Scientist: A lone tryptophan sits among the helices of this site, on a TetR family transcriptional regulator from Brucella pseudogrignonensis. The binder is an 81-residue minibinder.

The target sequence, possibly one domain of the protein, is MCSQPTGRNRGGIETCIRRAVDAGELVSTTNIRGLANLFHTFLMGIAFEARDGADGGDINEAVTALMQIWDRHMAT

The starting design is MSKIENAVDDILEFAERFKKKSSPDLRRAFIVNPLKELAQLLKDDPEKIKELKILIKKLKENADDEDIEFYEEVEKELDEL

Folding the sequences together gives this model.
């Protein structure tokens, strides 16, 4: 369902987050668009920077911070 | 210490941590959709597409069995460019 064909991949992520809010998995005050943009840009950045010689190590801290943000929005 | 291998490790770690906090549909969307968008952004750059294909192949080789289909989906889109 969240991977429904859309012309814009961020729109698919927003739909997926909205479904999670509607299902009670995320709190009703969730910033759906903000989370979608944040996570989408993060994944693209990792894949893009693989060519540009980004240092390892710092990404693990970024993943941890991202998961903390996600956890703050979880209902449980 | 390949830069591509670092990216593989980071994406797989994200997928593993997110797996515990999300439904399969959410996980698929958060992994597949950004990689498909990157493919579209890079489609006119054959060298970057070649490197993206290598990244996806390595992700597929190292992913959990249930996630392999996510990377196959991206791989199919790359082949259709």
């Amino acid at each position: 369902m969240c991977s429904q064909p859309t012309g814009r991949n961020r729109g698919g992520i927003e739909t997926c987050i909205r479904r999670a809010v509607d299902a009670g998995e995320l709190v009703s005050t969730t910033n759906i668009r903000g989370l979608a943009n944040l996570f989408h840009t993060f994944l693209m950045g990792i894949a893009f920077e693989a060519r540009d010689g980004a240092d390892g190590g710092d990404i693990n801290e970024a993943v941890t911070a991202l998961m903390q943000i996600w956890d703050r929005h979880m209902a449980t | 210490m390949s830069k591509i291998e670092n990216a593989v490790d980071d994406i797989l770690e994200f997928a593993e941590r997110f797996k515990k906090k999300s439904s399969p549909d959410l996980r698929r969307a958060f992994i597949v959709n950004p990689l498909k968008e990157l493919a579209q952004l890079l489609k006119d750059d054959p060298e970057k597409i070649k490197e993206l294909k290598i990244l996806i192949k390595k992700l597929k080789e190292n992913a959990d069995d249930e996630d392999i289909e996510f990377y196959e989906e991206v791989e199919k889109e790359l082949d259709e460019l």

Colleague: All structures and outcomes here are computed, not measured. Each mutant carries replacements in the binder and is compared with the working design, the best so far.

Scientist: What do Asp25Asn and Leu26Ile do, in helix 2?

Colleague: Predicted affinity falls, and no reliable pose emerges. Asp25 originally touches target Cys2, and Leu26 rests on target Cys16, Ile17 and Trp70. The lost charge or isoleucine's earlier branching could be responsible.

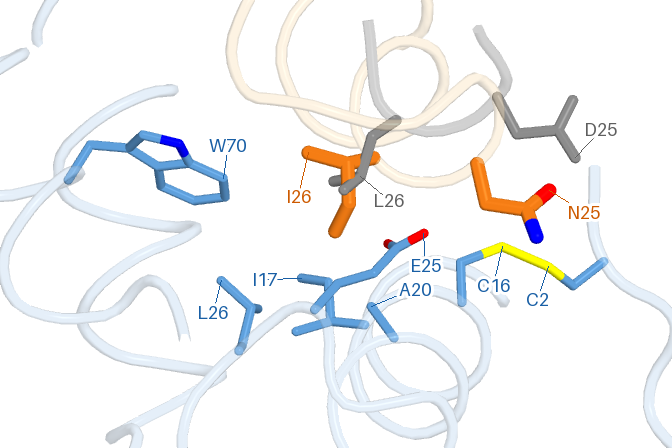
Asp25Asn and Leu26Ile near target Cys2, Cys16, Ile17 and Trp70, with old side chains gray, new ones orange and target residues blue. These views use one predicted model apiece and draw its polar contacts as dashes; a bond that most other predictions lack is treated as absent in the text.

Scientist: And Asn6Gln with Asp10Asn, in helix 1?

Colleague: Predicted affinity holds steady. The longer Gln6 gains a hydrogen bond to the backbone of target Gly56, while Asn10 lies against target Ile46 and Ile59 as aspartate does. The starting design stays.

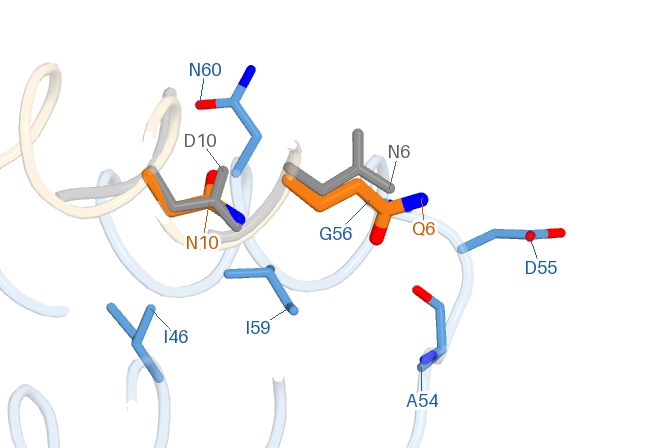
Asn6Gln and Asp10Asn near target Ile46, Gly56 and Ile59.

Scientist: What about Pro34Thr, within helix 2?

Colleague: It is level by the score and is not kept. Proline touches target Ile13, His40 and Leu43, threonine only Leu43. Extra packing by binder Phe14 and Phe18 may compensate.

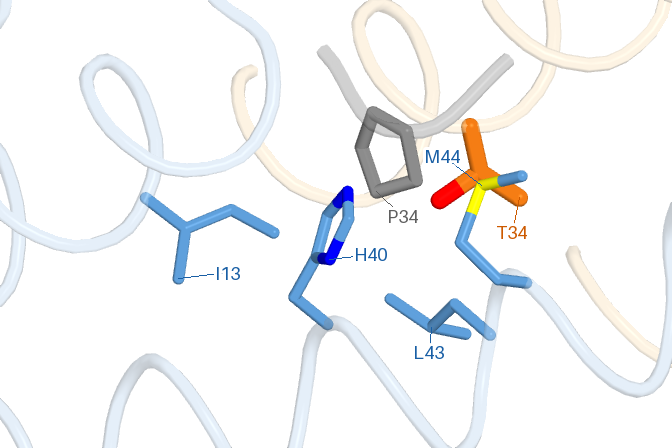
Pro34Thr near target Ile13, His40 and Leu43.

Scientist: How does Glu51Val fare, in helix 3?

Colleague: Predicted affinity is lower. The binder's glutamate forms a salt bridge with the target's Arg51. Valine, short and uncharged, finds no lasting contact, so the missing charge pair is the likely cost.

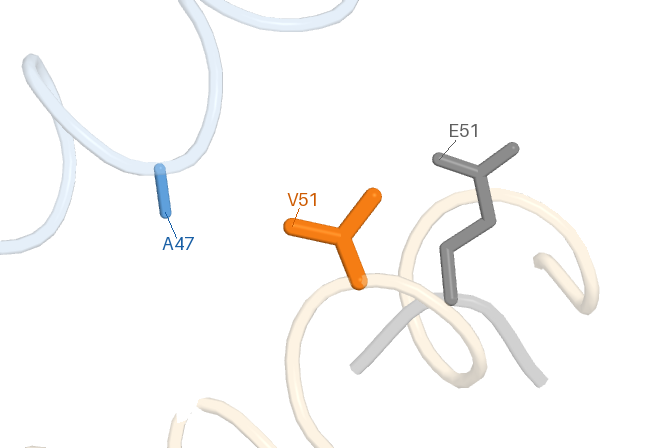
Glu51Val near target Ala47, with the old binder laid onto the new pose.

Scientist: Suppose Asp10Asn comes with Glu37Lys?

Colleague: Predicted affinity rises, and this becomes the working design. Asn10 keeps the same neighbours. Glu37 lies against target Asn9, His40 and Met44, hydrogen-bonding to the histidine; in a shifted pose, Lys37 lies along target Met44, Ala47 and Phe48. Lysine's long hydrocarbon stem plausibly suits that nonpolar patch. The earlier tie involving Asp10Asn points toward the lysine, but neither is tested alone.

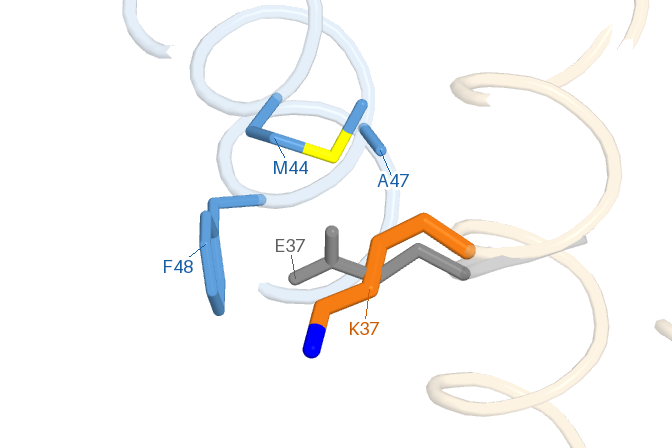
Glu37Lys near target Met44, Ala47 and Phe48, with the old binder laid onto the new pose.

Scientist: What happens with Leu38Glu and Leu42Glu, both in helix 2?

Colleague: That mutant is far inferior by the score. The leucines cover target Ala47 and Arg51, respectively. The pose moves, Glu38 hydrogen-bonds to target His40 and touches Met44 and Phe48, and Glu42 has no stable partner. Putting charges on a largely nonpolar face probably costs more than the bond repays.

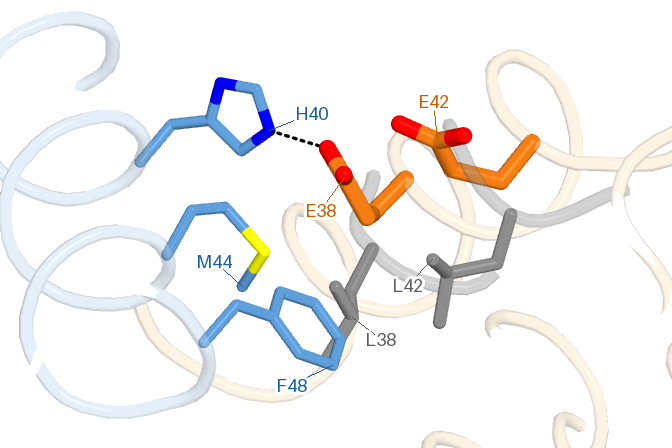
Leu38Glu and Leu42Glu near target His40, Met44 and Phe48, with the old binder laid onto the new pose.

Scientist: And Asn6Thr with Lys21Leu, in helix 1?

Colleague: Predicted affinity falls sharply. Lys21 rests on target Met67, hydrogen-bonds to Trp70 through a backbone atom and forms a salt bridge with Asp71. Leucine cannot pair with that acid, and in an altered pose it meets target Glu25, Trp70 and Met74. Thr6 merely grazes target Asn60, where Asn6 has no steady partner, so the lost lysine is the likelier cause.

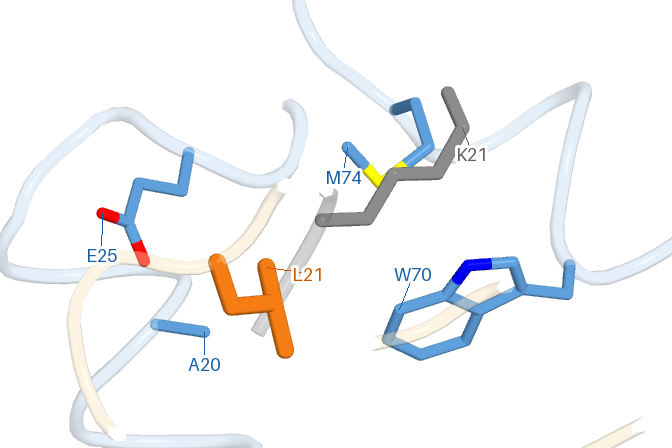
Lys21Leu near target Glu25, Trp70 and Met74, with the old binder laid onto the new pose.

Scientist: What does Phe14Leu do alone, midway along helix 1?

Colleague: Predicted affinity is much lower. The ring sits among target Phe39, Phe42, Leu43, Val63 and Leu66. Leucine loses Phe39 and picks up Met67 as the binder shifts. This pocket seems to need a broad aromatic ring, beyond simple hydrophobicity.

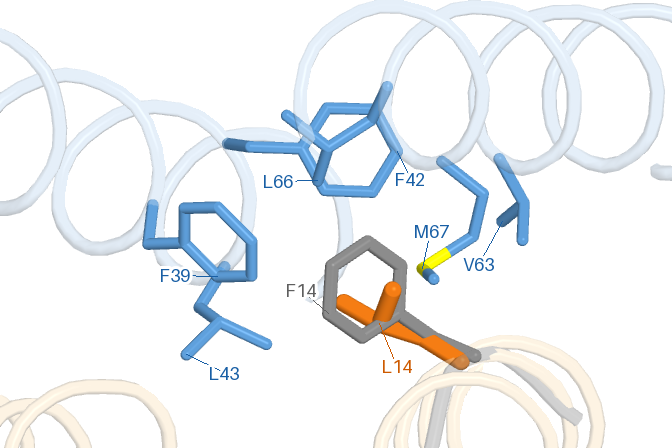
Phe14Leu among target Phe39, Phe42, Leu43, Val63, Leu66 and Met67.

Scientist: And Phe18Met, one turn along?

Colleague: It is superior by the score and joins the working design. Both side chains touch target Phe39, Met67 and Trp70, so the contacts alone don't explain the gain. Flexible methionine may fit between them more comfortably than a rigid ring.

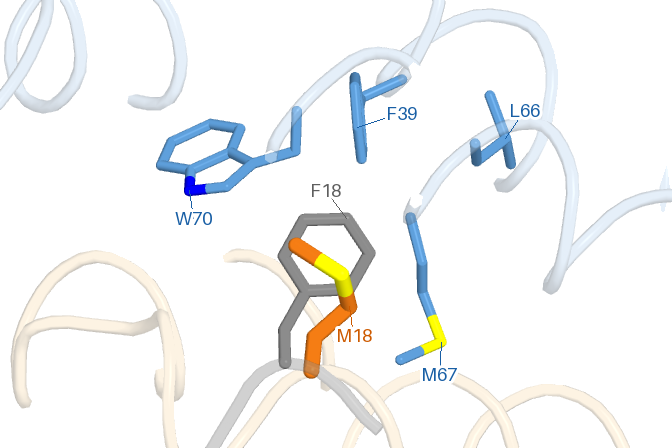
Phe18Met near target Phe39, Met67 and Trp70.

Scientist: How about Asn33Ile with Leu38Ile, in helix 2?

Colleague: Predicted affinity is higher, and both are carried forward. Asn33 hydrogen-bonds to the backbone of target Gly11, whereas Ile33 only brushes target Gly12, Ile13, His40 and Met44. Ile38 keeps target Ala47 and adds Ala50. Small alanines may leave room for its branched shape, though either replacement could supply the gain.

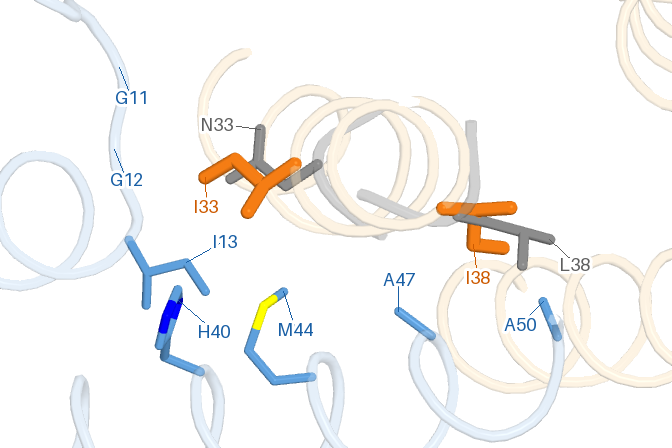
Asn33Ile and Leu38Ile near target Gly11, Ile13, Met44, Ala47 and Ala50.

Scientist: What comes of Lys21Glu with Ala29Asp?

Colleague: Predicted affinity drops steeply, and the binder cannot be placed with confidence. Glutamate would face target Asp71 with a like charge in place of a salt bridge. Aspartate would bring a charge against target Ile13, which Ala29 touches from helix 2. Either could hurt.

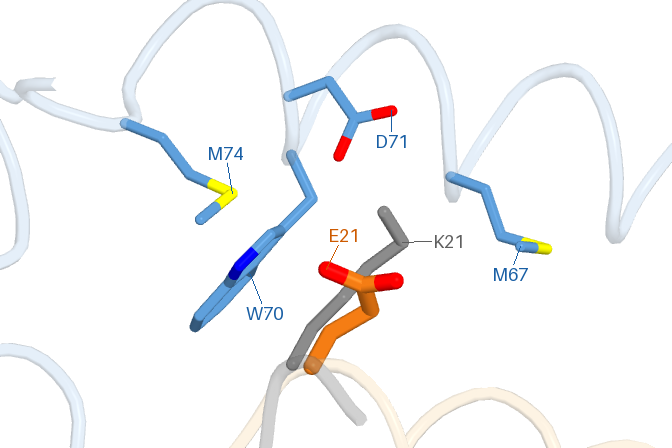
Lys21Glu near target Met67, Trp70 and Asp71, with the mutant laid onto the earlier design's pose.

Scientist: And Arg17Asn with Lys37Met, one in each of those helices?

Colleague: The pair is far inferior by the score. Arg17 hydrogen-bonds to target Asn60 and Thr64 while lying across Val63 and Met67. Shorter asparagine keeps the packing but none of those bonds. Met37 retains target Met44 but trades Ala47 and Phe48 for His40 and Leu43. Both losses may contribute.

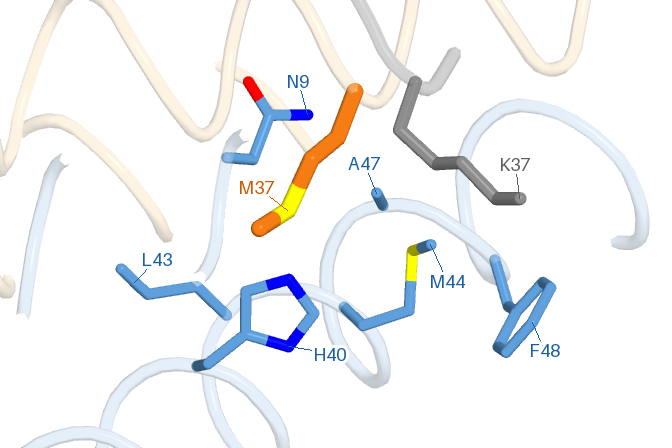
Lys37Met near target His40, Leu43, Met44, Ala47 and Phe48.

Scientist: What about Glu13Phe in helix 1 with Ala29Gln?

Colleague: Predicted affinity is about the same, so neither stays. Glu13 hardly reaches target Ile59, while phenylalanine lies on target Asn60 and Val63. Gln29 adds target Gly12 to its contact with Ile13. Both positions seem to have room for more bulk without rewarding it.

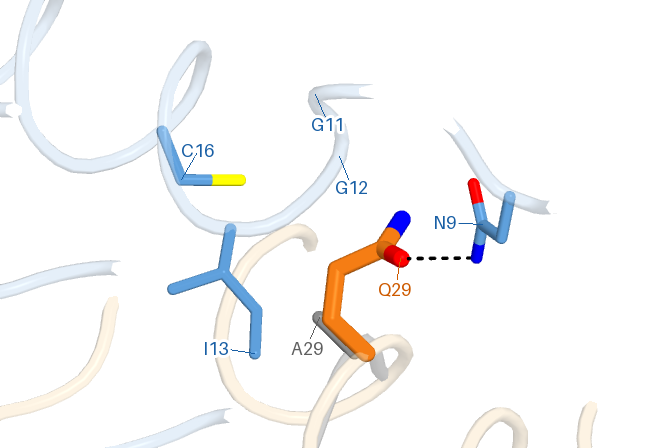
Ala29Gln near target Gly12 and Ile13.

Scientist: How do Asn10Trp and Ile38Trp fare?

Colleague: Predicted affinity is far lower, with no dependable pose. Asn10 fits against target Ile46 and Ile59, and Ile38 against target Ala47 and Ala50. One or both of these spaces is probably too tight for tryptophan.

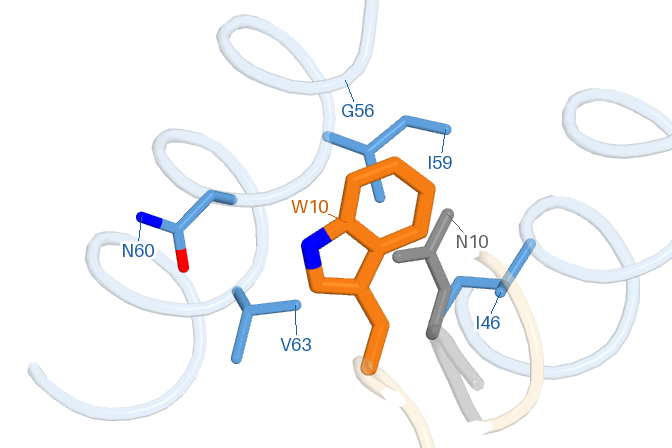
Asn10Trp near target Ile46, Ile59 and Val63.

Scientist: And Arg17His with Ile33Thr?

Colleague: Predicted affinity falls a long way. The pose changes, and histidine bonds to target Asp71 and touches Met67, abandoning Asn60 and Thr64. Thr33 only skims target Leu43, replacing similarly light contacts. As with asparagine, the loss of arginine's reach and hydrogen bonds is a plausible cause, though it is not isolated.

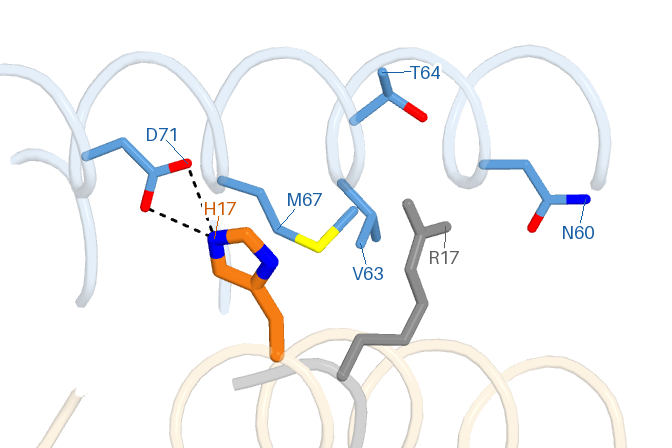
Arg17His near target Asn60, Thr64, Met67 and Asp71.

Scientist: What does Glu13Met do by itself?

Colleague: It ties by the score and is left out. Methionine settles on target Ile59 and Val63, which glutamate scarcely reaches. As with phenylalanine, added nonpolar contact here brings no net gain, perhaps because this is the rim of the site.

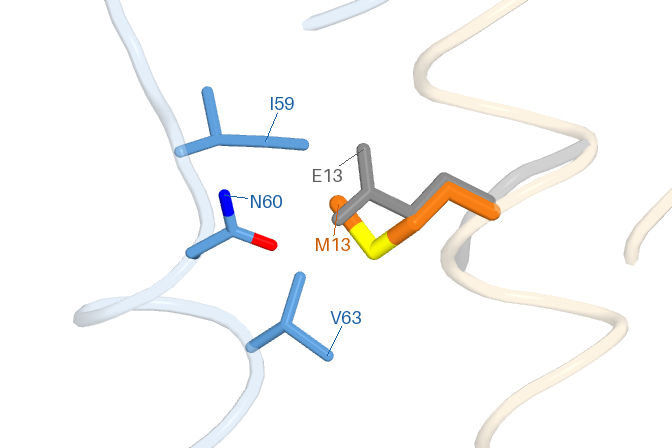
Glu13Met near target Ile59 and Val63.

Scientist: What about Phe14Ile with Phe30Ala, in helix 2?

Colleague: Predicted affinity is much lower. Ile14 loses target Phe39 and Leu43 and meets Leu66 and Met67 as the binder moves. Phe30 spans target Ile13, Phe39 and Leu43, but alanine reaches only Phe39. Removing both rings probably leaves the hydrophobic centre underfilled.

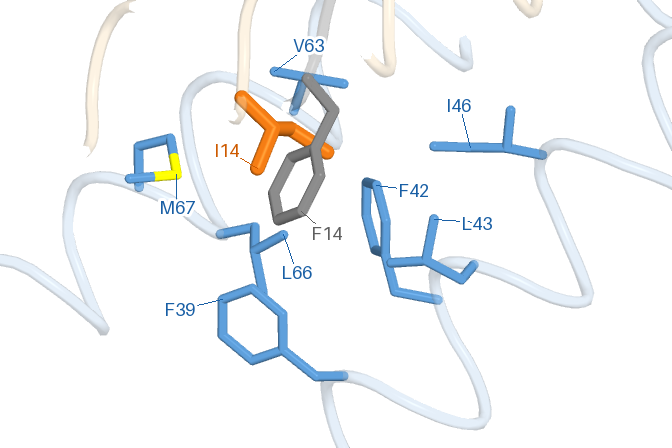
Phe14Ile among target Phe39, Phe42, Leu43, Val63, Leu66 and Met67.

Scientist: And Met18Leu with Phe30Ile?

Colleague: That mutant is greatly inferior by the score and yields no trustworthy pose. Leucine may fit less well than methionine beside target Met67 and Trp70, and isoleucine may not span target Ile13, Phe39 and Leu43 as the ring does. Their shares cannot be separated.

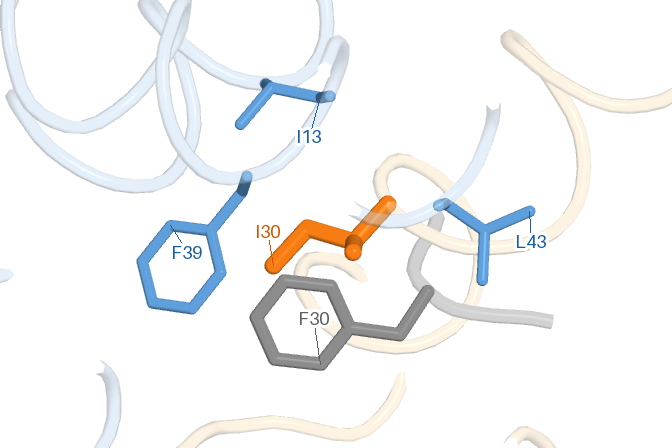
Phe30Ile near target Ile13, Phe39 and Leu43.

Scientist: How does Arg17Pro with Phe30Glu turn out?

Colleague: Predicted affinity falls heavily, and the placement is again uncertain. Proline cannot make arginine's bonds to target Asn60 and Thr64 and may bend helix 1. Glutamate would put a charge into the nonpolar patch that Phe30 covers.

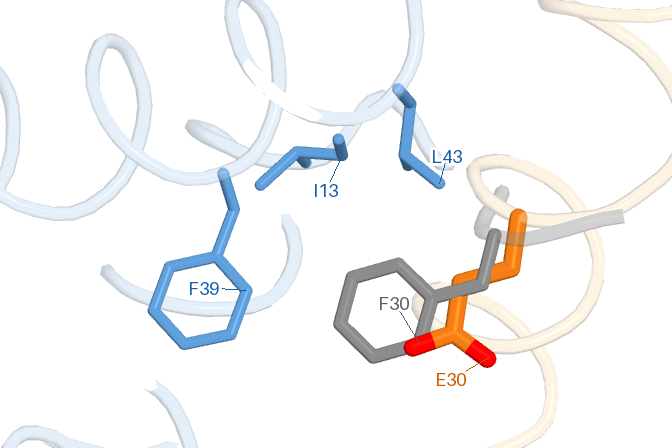
Phe30Glu near target Ile13, Phe39 and Leu43, with the mutant laid onto the earlier design's pose.

Scientist: Which design is best overall?

Colleague: The one carrying Asp10Asn, Phe18Met, Asn33Ile, Glu37Lys and Leu38Ile. Its predicted affinity is far higher than the starting design's, and its modelled interface is confident.

Its sequence is MSKIENAVDNILEFAERMKKKSSPDLRRAFIVIPLKKIAQLLKDDPEKIKELKILIKKLKENADDEDIEFYEEVEKELDEL

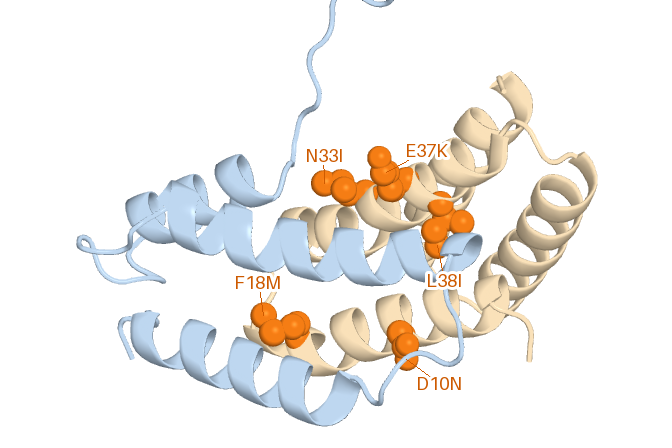
The final complex, with the target pale blue, the binder pale orange and side chains that differ from the start as orange spheres.

Scientist: So what does this target want from a binder?

Colleague: The predictions favor two helices presenting a closely fitted hydrophobic face. Binder position 14 wants an aromatic ring among target Phe39, Phe42, Leu43 and Val63, and position 18 prefers methionine to phenylalanine beside target Trp70. Binder Leu26 and Phe30 extend that face to target Ile13, while Lys37 and Ile38 cover the patch around target Ala47. The evidence for these four comes only from paired replacements.

Around that centre, the predictions favor long basic side chains, again judging from pairs: binder Arg17 for target Asn60 and Thr64, and Lys21 for target Asp71. Binder Glu51 is preferable to valine, although its salt bridge is not a steady feature of the final model. Extra bulk at binder positions 13 and 29 offers little. The things to avoid are smaller side chains at binder positions 14, 17 and 30, tryptophans at 10 and 38, and acids on the hydrophobic face or opposite target Asp71.